Tuning a nanobody against a bacterial dioxygenase domain

An arginine, long and positively charged, stands out among the prolines, glycines and alanines in the loops of this binding site. It belongs to our target, a bacterial protein containing an intradiol ring-cleavage dioxygenase domain. The binder is a nanobody with three binding loops, CDR1, CDR2 and CDR3. All structures and binding changes here are computed predictions, not measurements.

Target sequence: MLRIATIIGALAVSFGASAQPSCGAPTPRDAEGPFYKAGAPLRASLAEAGTKAERLVLTGRVLARDCEPLPNALLDFWQADERGEYDNAGFRYRGQLRADAEGRYRVETVMPGLYPGRPRHIHVKVQGAAGGRVLTTQIYFGDSAAPARLVAKTGRGKGALQAAFDFVLQ

Starting nanobody: QVQLQESGGGLVQPGGSLRLSCAASGSISSILFMGWYRQVPGKERELVATIDSLGKTIFADSARGRFTISRGNAKNTVYLQMNNLKPEDTAVYYCWSDYRSLGAKETWGQGTQVTVSS

A model of the two together, with the target as the first chain:
Amino acid sequence: MLRIATIIGALAVSFGASAQPSCGAPTPRDAEGPFYKAGAPLRASLAEAGTKAERLVLTGRVLARDCEPLPNALLDFWQADERGEYDNAGFRYRGQLRADAEGRYRVETVMPGLYPGRPRHIHVKVQGAAGGRVLTTQIYFGDSAAPARLVAKTGRGKGALQAAFDFVLQ
Amino acid sequence: QVQLQESGGGLVQPGGSLRLSCAASGSISSILFMGWYRQVPGKERELVATIDSLGKTIFADSARGRFTISRGNAKNTVYLQMNNLKPEDTAVYYCWSDYRSLGAKETWGQGTQVTVSS
């Protein structure tokens, strides 16, 4: 009388071990606010020449949900100056730029000052393809009441604050 | 959570005036801005005027000098006084608010039609 119990080893599929969320869920929208101006100049440096304000270098990638980089994605940034004031007459602290072939972007600016009632933030519109959907959102720096997924990773280096933020588009 | 209720749209002759009203309810102490956008069919919404919690105002160039924005005594109502109206001002006017909530949130009214026609 021989009973062979074949234990079929269940595949323990660990779905978390090999997938580091570098591109996770789409970047959340956030409010545009009243200070957006279309037609900002193409440039990657938003700060005034000779400013004594604390410099900030913001970097990251523009990605699709599948982690594919989105080359030539259009990024349109606007922010308050170091005193928390927006330039509504001109384009100071406003600029557009294109992500590179690997979906990378780099912005030289200043840490924005506090606009009354708000944590520090930078506004952005991101479009992955011409005529496609536009993401409108804000990047925060962790100083209070901000959506965790909109907080940049920050550090210091090379005489400036460094901030890293990746966009994941629909 | 801020909700907006508009009133005051309608038909007016060129050179006439209208006053739009917008009442906010809900978390009104969290309001950062209230104001008005307008939209012509087939075009994007455009800013008309806003007022912040300290009374600071912003106007689109097309509205400057003809329109004024003010807050009611309770600060949960805003008014857009539109004078010397032109056919180009014909649009749906939306009350808009930006308010503090984990980051910033915005909300819109349902819109009110303004028609400037002889």

Residues are numbered sequentially along each chain, not by an antibody scheme. Each round mutates the template, meaning the best nanobody so far.

Round 1 puts glycine in place of Arg100 and tyrosine in place of Leu102, both in CDR3. The arginine rests on target Gly117, the leucine on target Ala145, Ala146 and Pro147. Predicted binding under the pair is about the same, and the template stays. Gly100 grazes target Arg118, while Tyr102 trades target Pro147 for Pro119. Binder Ser101 gains hydrogen bonds to target Gly117 and Arg118, perhaps offsetting the lost packing.

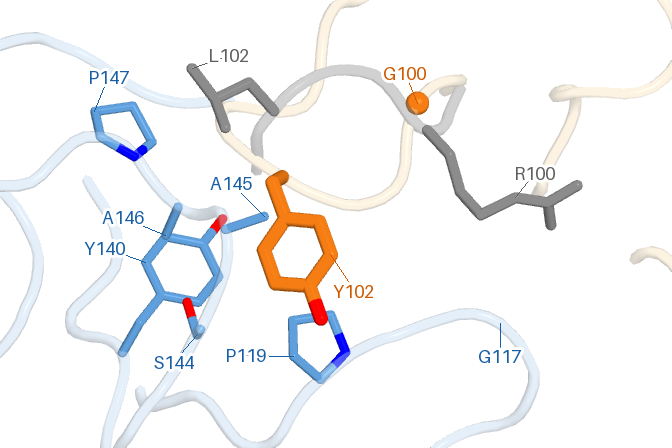
Gly100 and Tyr102 near target Gly117, Pro119 and Ala145, with old side chains gray, new ones orange and target residues blue. Only one of the repeated predictions is pictured each time, with dashes for its possible hydrogen bonds; some don't hold up in repeat predictions, and the text doesn't count them.

Round 2 tries phenylalanine in place of Leu32, a CDR1 residue lying against target Gly117 and Arg118. The mutation is worth a look, because it is predicted to impair binding severely. No reliable complex emerges, and the ring may be too bulky for this spot.

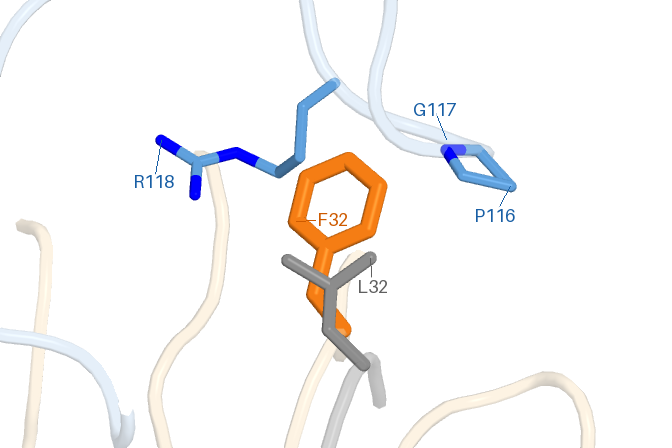
Phenylalanine in place of Leu32, beside target Pro116, Gly117 and Arg118.

Round 3 places phenylalanine at CDR3's Leu102, which covers target Ala145 through Pro147. The modelled effect on the binder's hold: far looser. The binder's placement is uncertain. Size alone is a poor explanation, since tyrosine is tolerated here alongside Gly100.

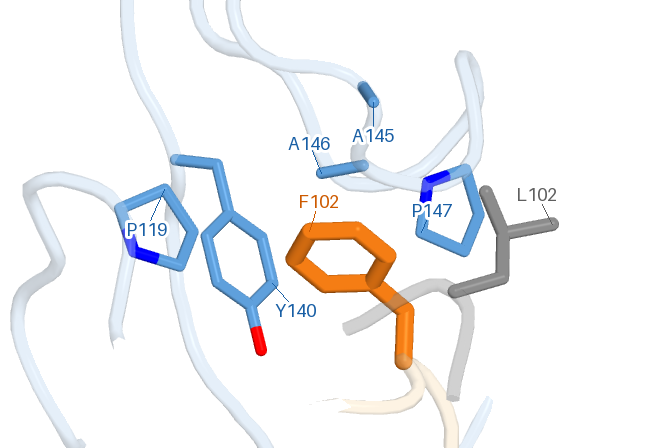
Phenylalanine in place of Leu102, near target Ala145, Ala146 and Pro147.

Round 4 puts threonine in place of Asp52 in CDR2 and glutamate in place of Asp98 in CDR3. Asp52 hydrogen-bonds to target Tyr115, and Asp98 skims target Ala31, Gly33 and Pro34. Predicted binding is improved, and this becomes the template. Thr52 gives up the hydrogen bond, while Glu98 meets target Ala31 and forms a salt bridge with target Arg118. Glutamate's extra reach may help, but either mutation could be responsible.

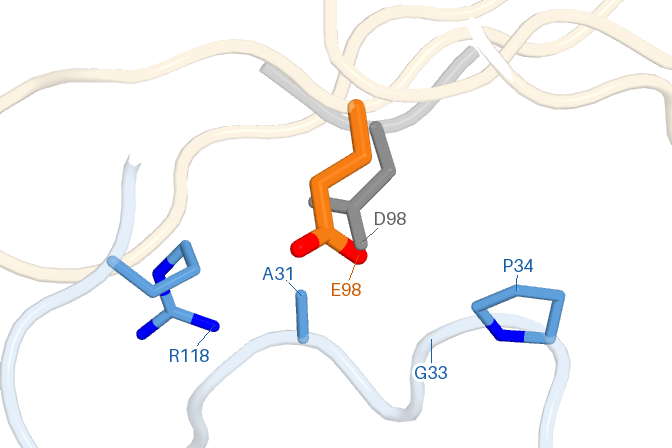
Glutamate in place of Asp98, with target Ala31, Gly33, Pro34 and Arg118.

Round 5 brings tyrosine in place of Arg100 and asparagine in place of Gly103. Arg100 leans on target Gly117, while its CDR3 neighbor Gly103 brushes target Asp30, Arg118, Tyr140 and Ala145 through Pro147. The pair deserves a look, because it sharply impairs computed binding. There is no dependable structure to show which mutation does the harm.

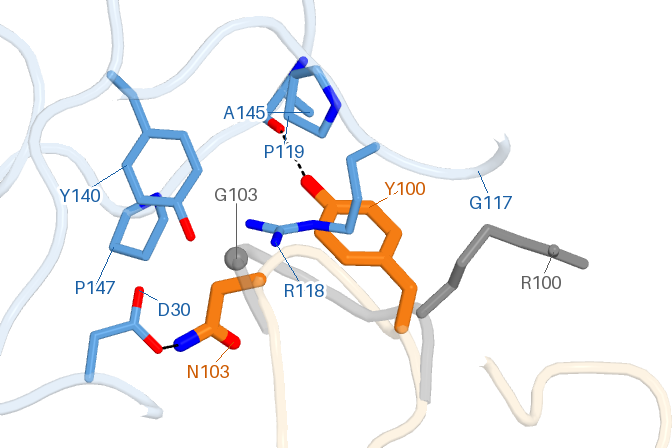
Tyr100 and Asn103 in place of arginine and glycine, near target Gly117, Arg118 and Tyr140.

Round 6 tries tyrosine in place of Ala104, a CDR3 residue whose backbone hydrogen-bonds to target Tyr140. The expected effect on the hold: much looser. The variant finds no clear position on the target, possibly because the large ring is hard to accommodate.

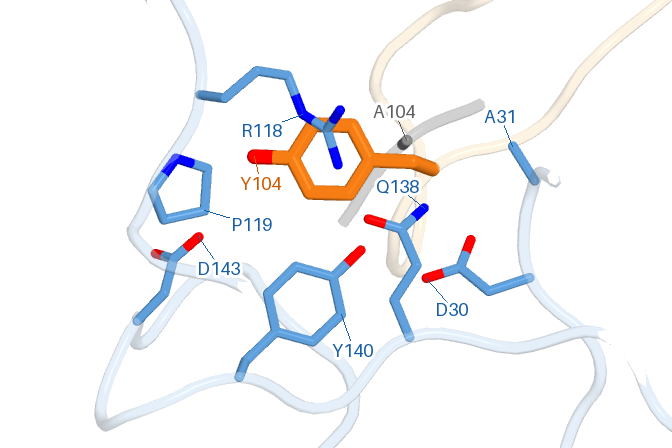
Tyrosine in place of Ala104, near target Asp30, Arg118 and Tyr140.

Round 7 puts leucine in place of Ile58, which sits in CDR2 against target Pro34 and Phe35. Modelled binding under this mutation is improved, and Leu58 joins the template. It keeps both contacts and reaches target Asn88, while binder Ala104 gains a backbone hydrogen bond with target Ala31. Moving the side chain's branch outward probably fits this hydrophobic patch better.

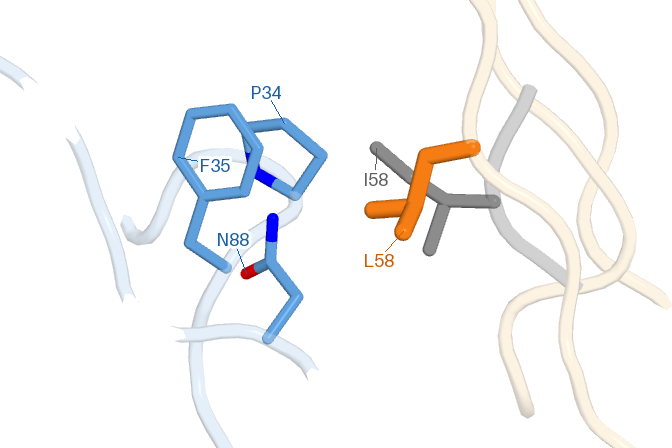
Leucine in place of Ile58, with target Pro34, Phe35 and Asn88.

Round 8 returns to tyrosine in place of Ala104, whose backbone now bonds to target Asp30 and Ala31. The mutation is worth another look, because it impairs predicted binding on this template too. Tyr104 keeps those bonds and contacts target Arg118, Pro119 and Tyr140. However, binder Leu32 leaves target Arg118, binder Thr50 leaves target Pro34, and binder Glu98 loses a hydrogen bond to target Gly33. The ring seems to gain its contacts at the expense of others.

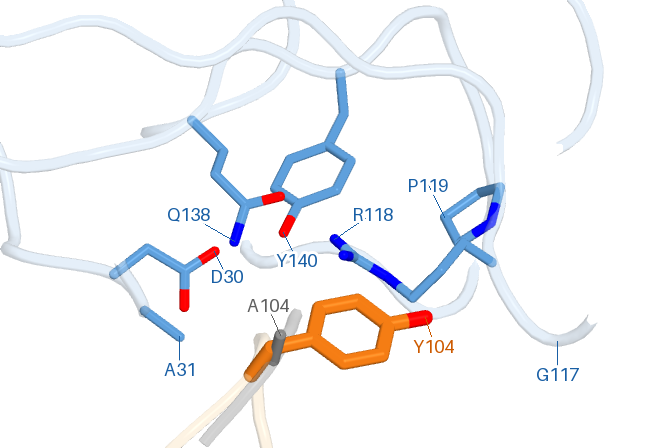
Tyrosine in place of Ala104, among target Asp30, Ala31, Arg118, Pro119 and Tyr140.

Round 9 installs isoleucine in place of both Thr50, a CDR2 residue on target Pro34, and Leu102, on target Ala145 through Pro147. The computed effect on the hold: looser. Ile50 still meets target Pro34, but Ile102 misses target Ala145, and target Ala31 loses its packing with binder Glu98 and its bond to binder Ala104. CDR3 may have shifted, through either mutation.

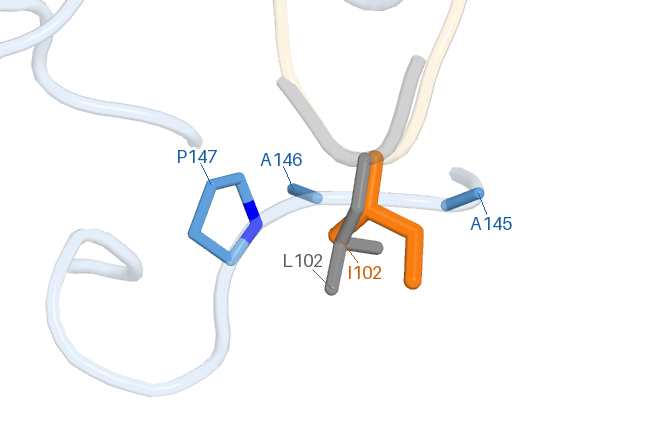
Isoleucine in place of Leu102, beside target Ala145, Ala146 and Pro147.

Round 10 tries glycine in place of Ala104, the backbone partner of target Asp30 and Ala31. Binding is predicted to be greatly impaired. Gly104 bonds to target Asp30 and Tyr140, and binder Tyr37, Leu47 and Glu106 pick up contacts. Meanwhile binder Leu102 slips off target Ala146 and Pro147, and binder Glu98 loses its bond to target Gly33. Alanine's methyl group may help keep the loop in shape.

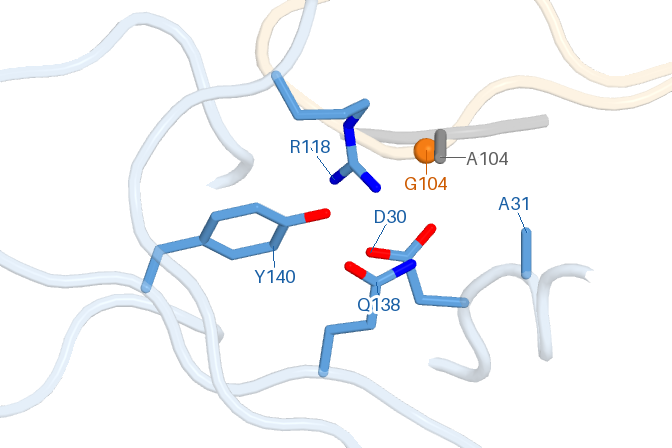
Glycine in place of Ala104, near target Asp30, Ala31 and Tyr140.

Round 11 puts valine in place of Ala104 and leucine in place of Glu106. The alanine bonds to target Asp30 and Ala31, and the glutamate, also in CDR3, just reaches target Ala31 and Glu32. The pair merits attention, because modelled binding falls steeply. No trustworthy arrangement is found. Valine's branching could strain the loop, though losing the glutamate might matter as much.

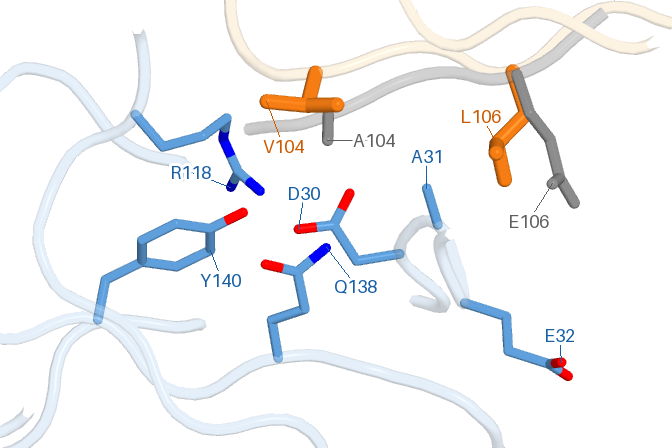
The Val104 and Leu106 variant laid onto the template's pose, near target Asp30, Ala31 and Glu32.

Round 12 tries aspartate in place of Gly103, which lightly touches target Asp30, Arg118, Tyr140, Ala146 and Pro147. The predicted effect on the hold: far looser. The complex cannot be modelled with confidence, but crowding and repulsion from target Asp30 are both plausible.

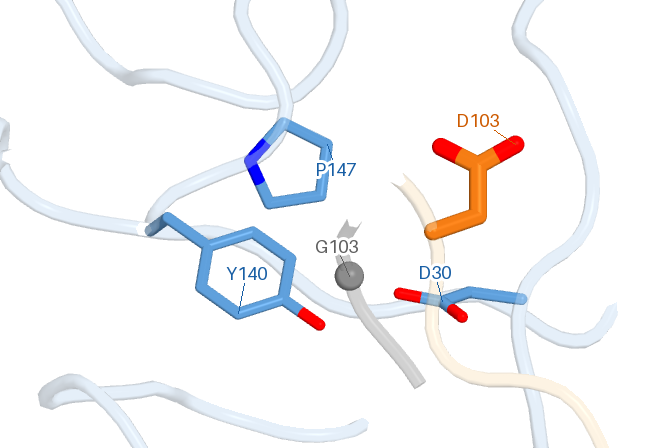
Aspartate in place of Gly103, with target Asp30, Tyr140 and Pro147.

Round 13 puts leucine in place of Glu98. This CDR3 glutamate rests on target Ala31, hydrogen-bonds to the backbone of target Gly33 and forms the salt bridge with target Arg118. Computed binding is improved, and Leu98 enters the template. The contacts do not explain why: leucine only grazes target Ala31, binder Ala104 loses its bond to that residue, and binder Thr50 leaves target Pro34. Perhaps stripping water from a charged group here costs more than its bonds repay.

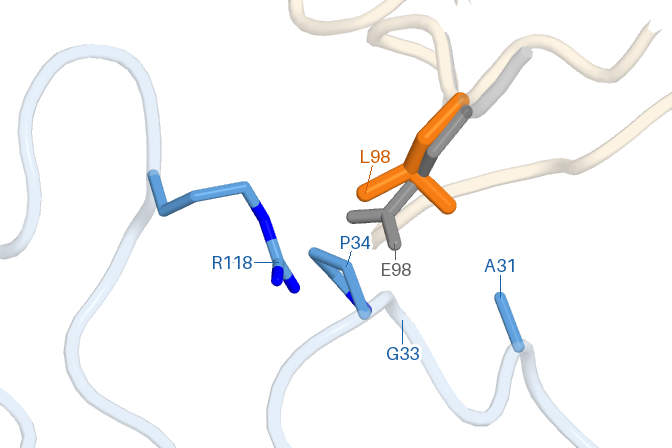
Leucine in place of Glu98, with target Ala31, Gly33, Pro34 and Arg118.

Round 14 tries glycine in place of Leu32, the CDR1 contact with target Gly117 and Arg118. It is worth a look, because it is expected to weaken binding greatly. No convincing complex forms. Taken with the phenylalanine result, this suggests the position needs a side chain of about leucine's size.

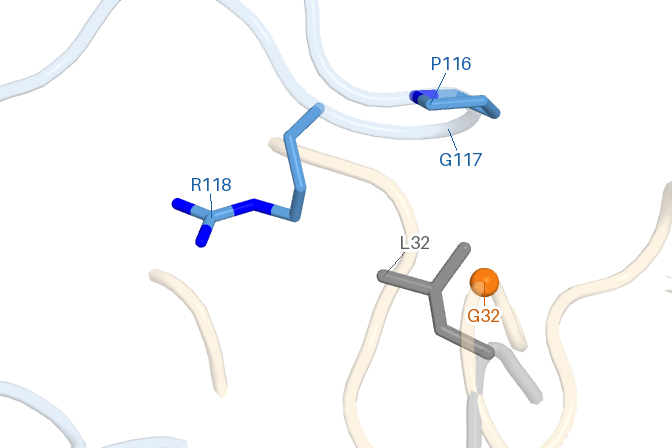
Glycine in place of Leu32, beside target Pro116, Gly117 and Arg118.

Round 15 puts threonine in place of Leu98, which has only a glancing contact with target Ala31. The modelled effect on the hold: much looser. Thr98 skims target Ala31 and Gly33, and binder Gly103 gains a backbone bond with target Ala145, but binder Leu102 comes off target Ala145 and Ala146. Position 98 may act by shaping the rest of CDR3.

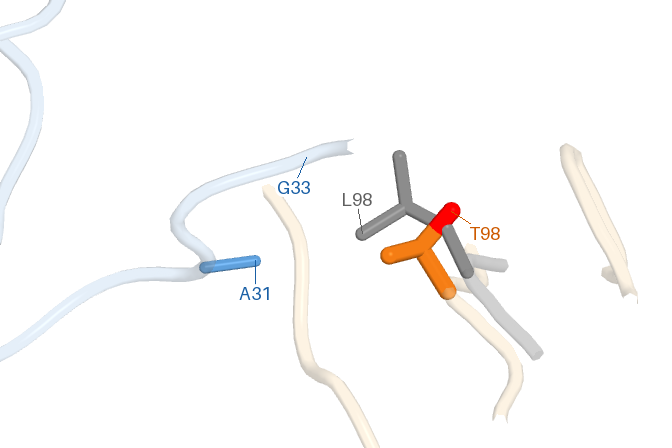
Threonine in place of Leu98, near target Ala31 and Gly33.

Round 16 tries alanine in place of Gly103, which lies close to target Arg118, Tyr140 and Ala145 through Pro147. Predicted binding under this mutation is severely impaired. Ala103 nonetheless presses on target Tyr140 and bonds through its backbone to target Arg118, which binder Ala104 now contacts too. These gains do not account for the drop. The loop may need glycine's small size or backbone freedom.

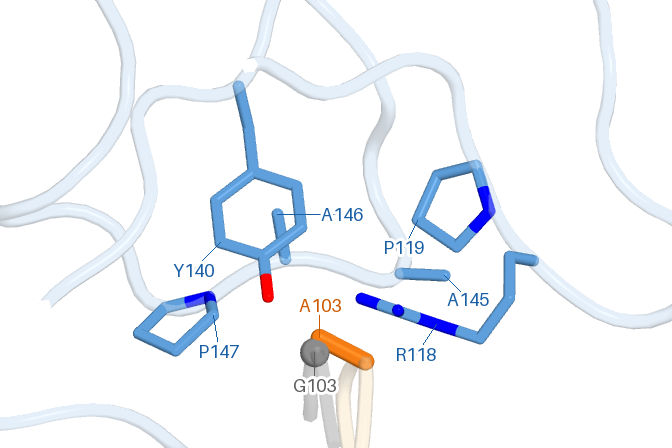
Alanine in place of Gly103, among target Arg118, Tyr140 and Ala145 through Pro147.

Round 17 combines phenylalanine in place of Leu98, which brushes target Ala31, with isoleucine in place of Leu102, which spans target Ala145 through Pro147. The pair is worth a look, because it hardly moves predicted binding, and the template stays. Phe98 lies against target Ala31, Gly33 and Arg118, and binder Glu106 bonds to target Gly33, while Ile102 again misses target Ala145. Gains and losses may cancel.

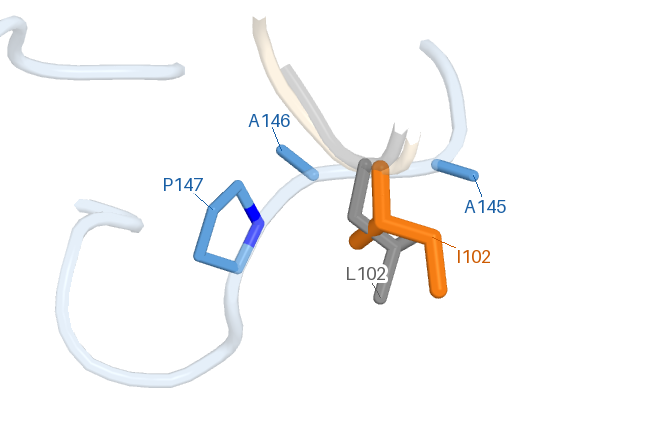
Isoleucine in place of Leu102, with target Ala145, Ala146 and Pro147.

The best design overall comes from round 13. It carries threonine in place of Asp52, leucine in place of Ile58 and leucine in place of Asp98. Its interface is modelled with confidence, and it is predicted to bind far better than the starting nanobody.

Final nanobody: QVQLQESGGGLVQPGGSLRLSCAASGSISSILFMGWYRQVPGKERELVATITSLGKTLFADSARGRFTISRGNAKNTVYLQMNNLKPEDTAVYYCWSLYRSLGAKETWGQGTQVTVSS

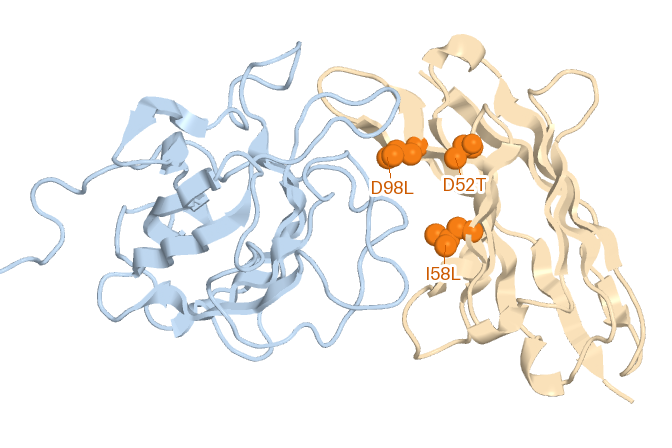
The whole final complex, with the target pale blue, the binder pale orange and the side chains that differ from the start as orange spheres.

The predictions favor a binder that lays hydrophobic side chains across this target's loops. Aromatic binder residues Phe33 and Trp96, never varied here, both cover target Pro34, with the first extending to target Phe35 and Tyr115 and the second to target Gly33. Leucine is favored at binder position 32 against target Gly117 and Arg118, at 58 against target Phe35, and at 102 against target Ala145 through Pro147. Binder Glu106 adds a contact with target Ala31.

Within CDR3, the predictions prefer leucine at 98 to either threonine or a salt-bridging glutamate, along with glycine at 103 and alanine at 104. They argue against a side chain at 103, a larger or smaller residue at 32 or 104, and phenylalanine alone at 102. Above all, they caution against chasing extra contacts that disturb the packing already in place.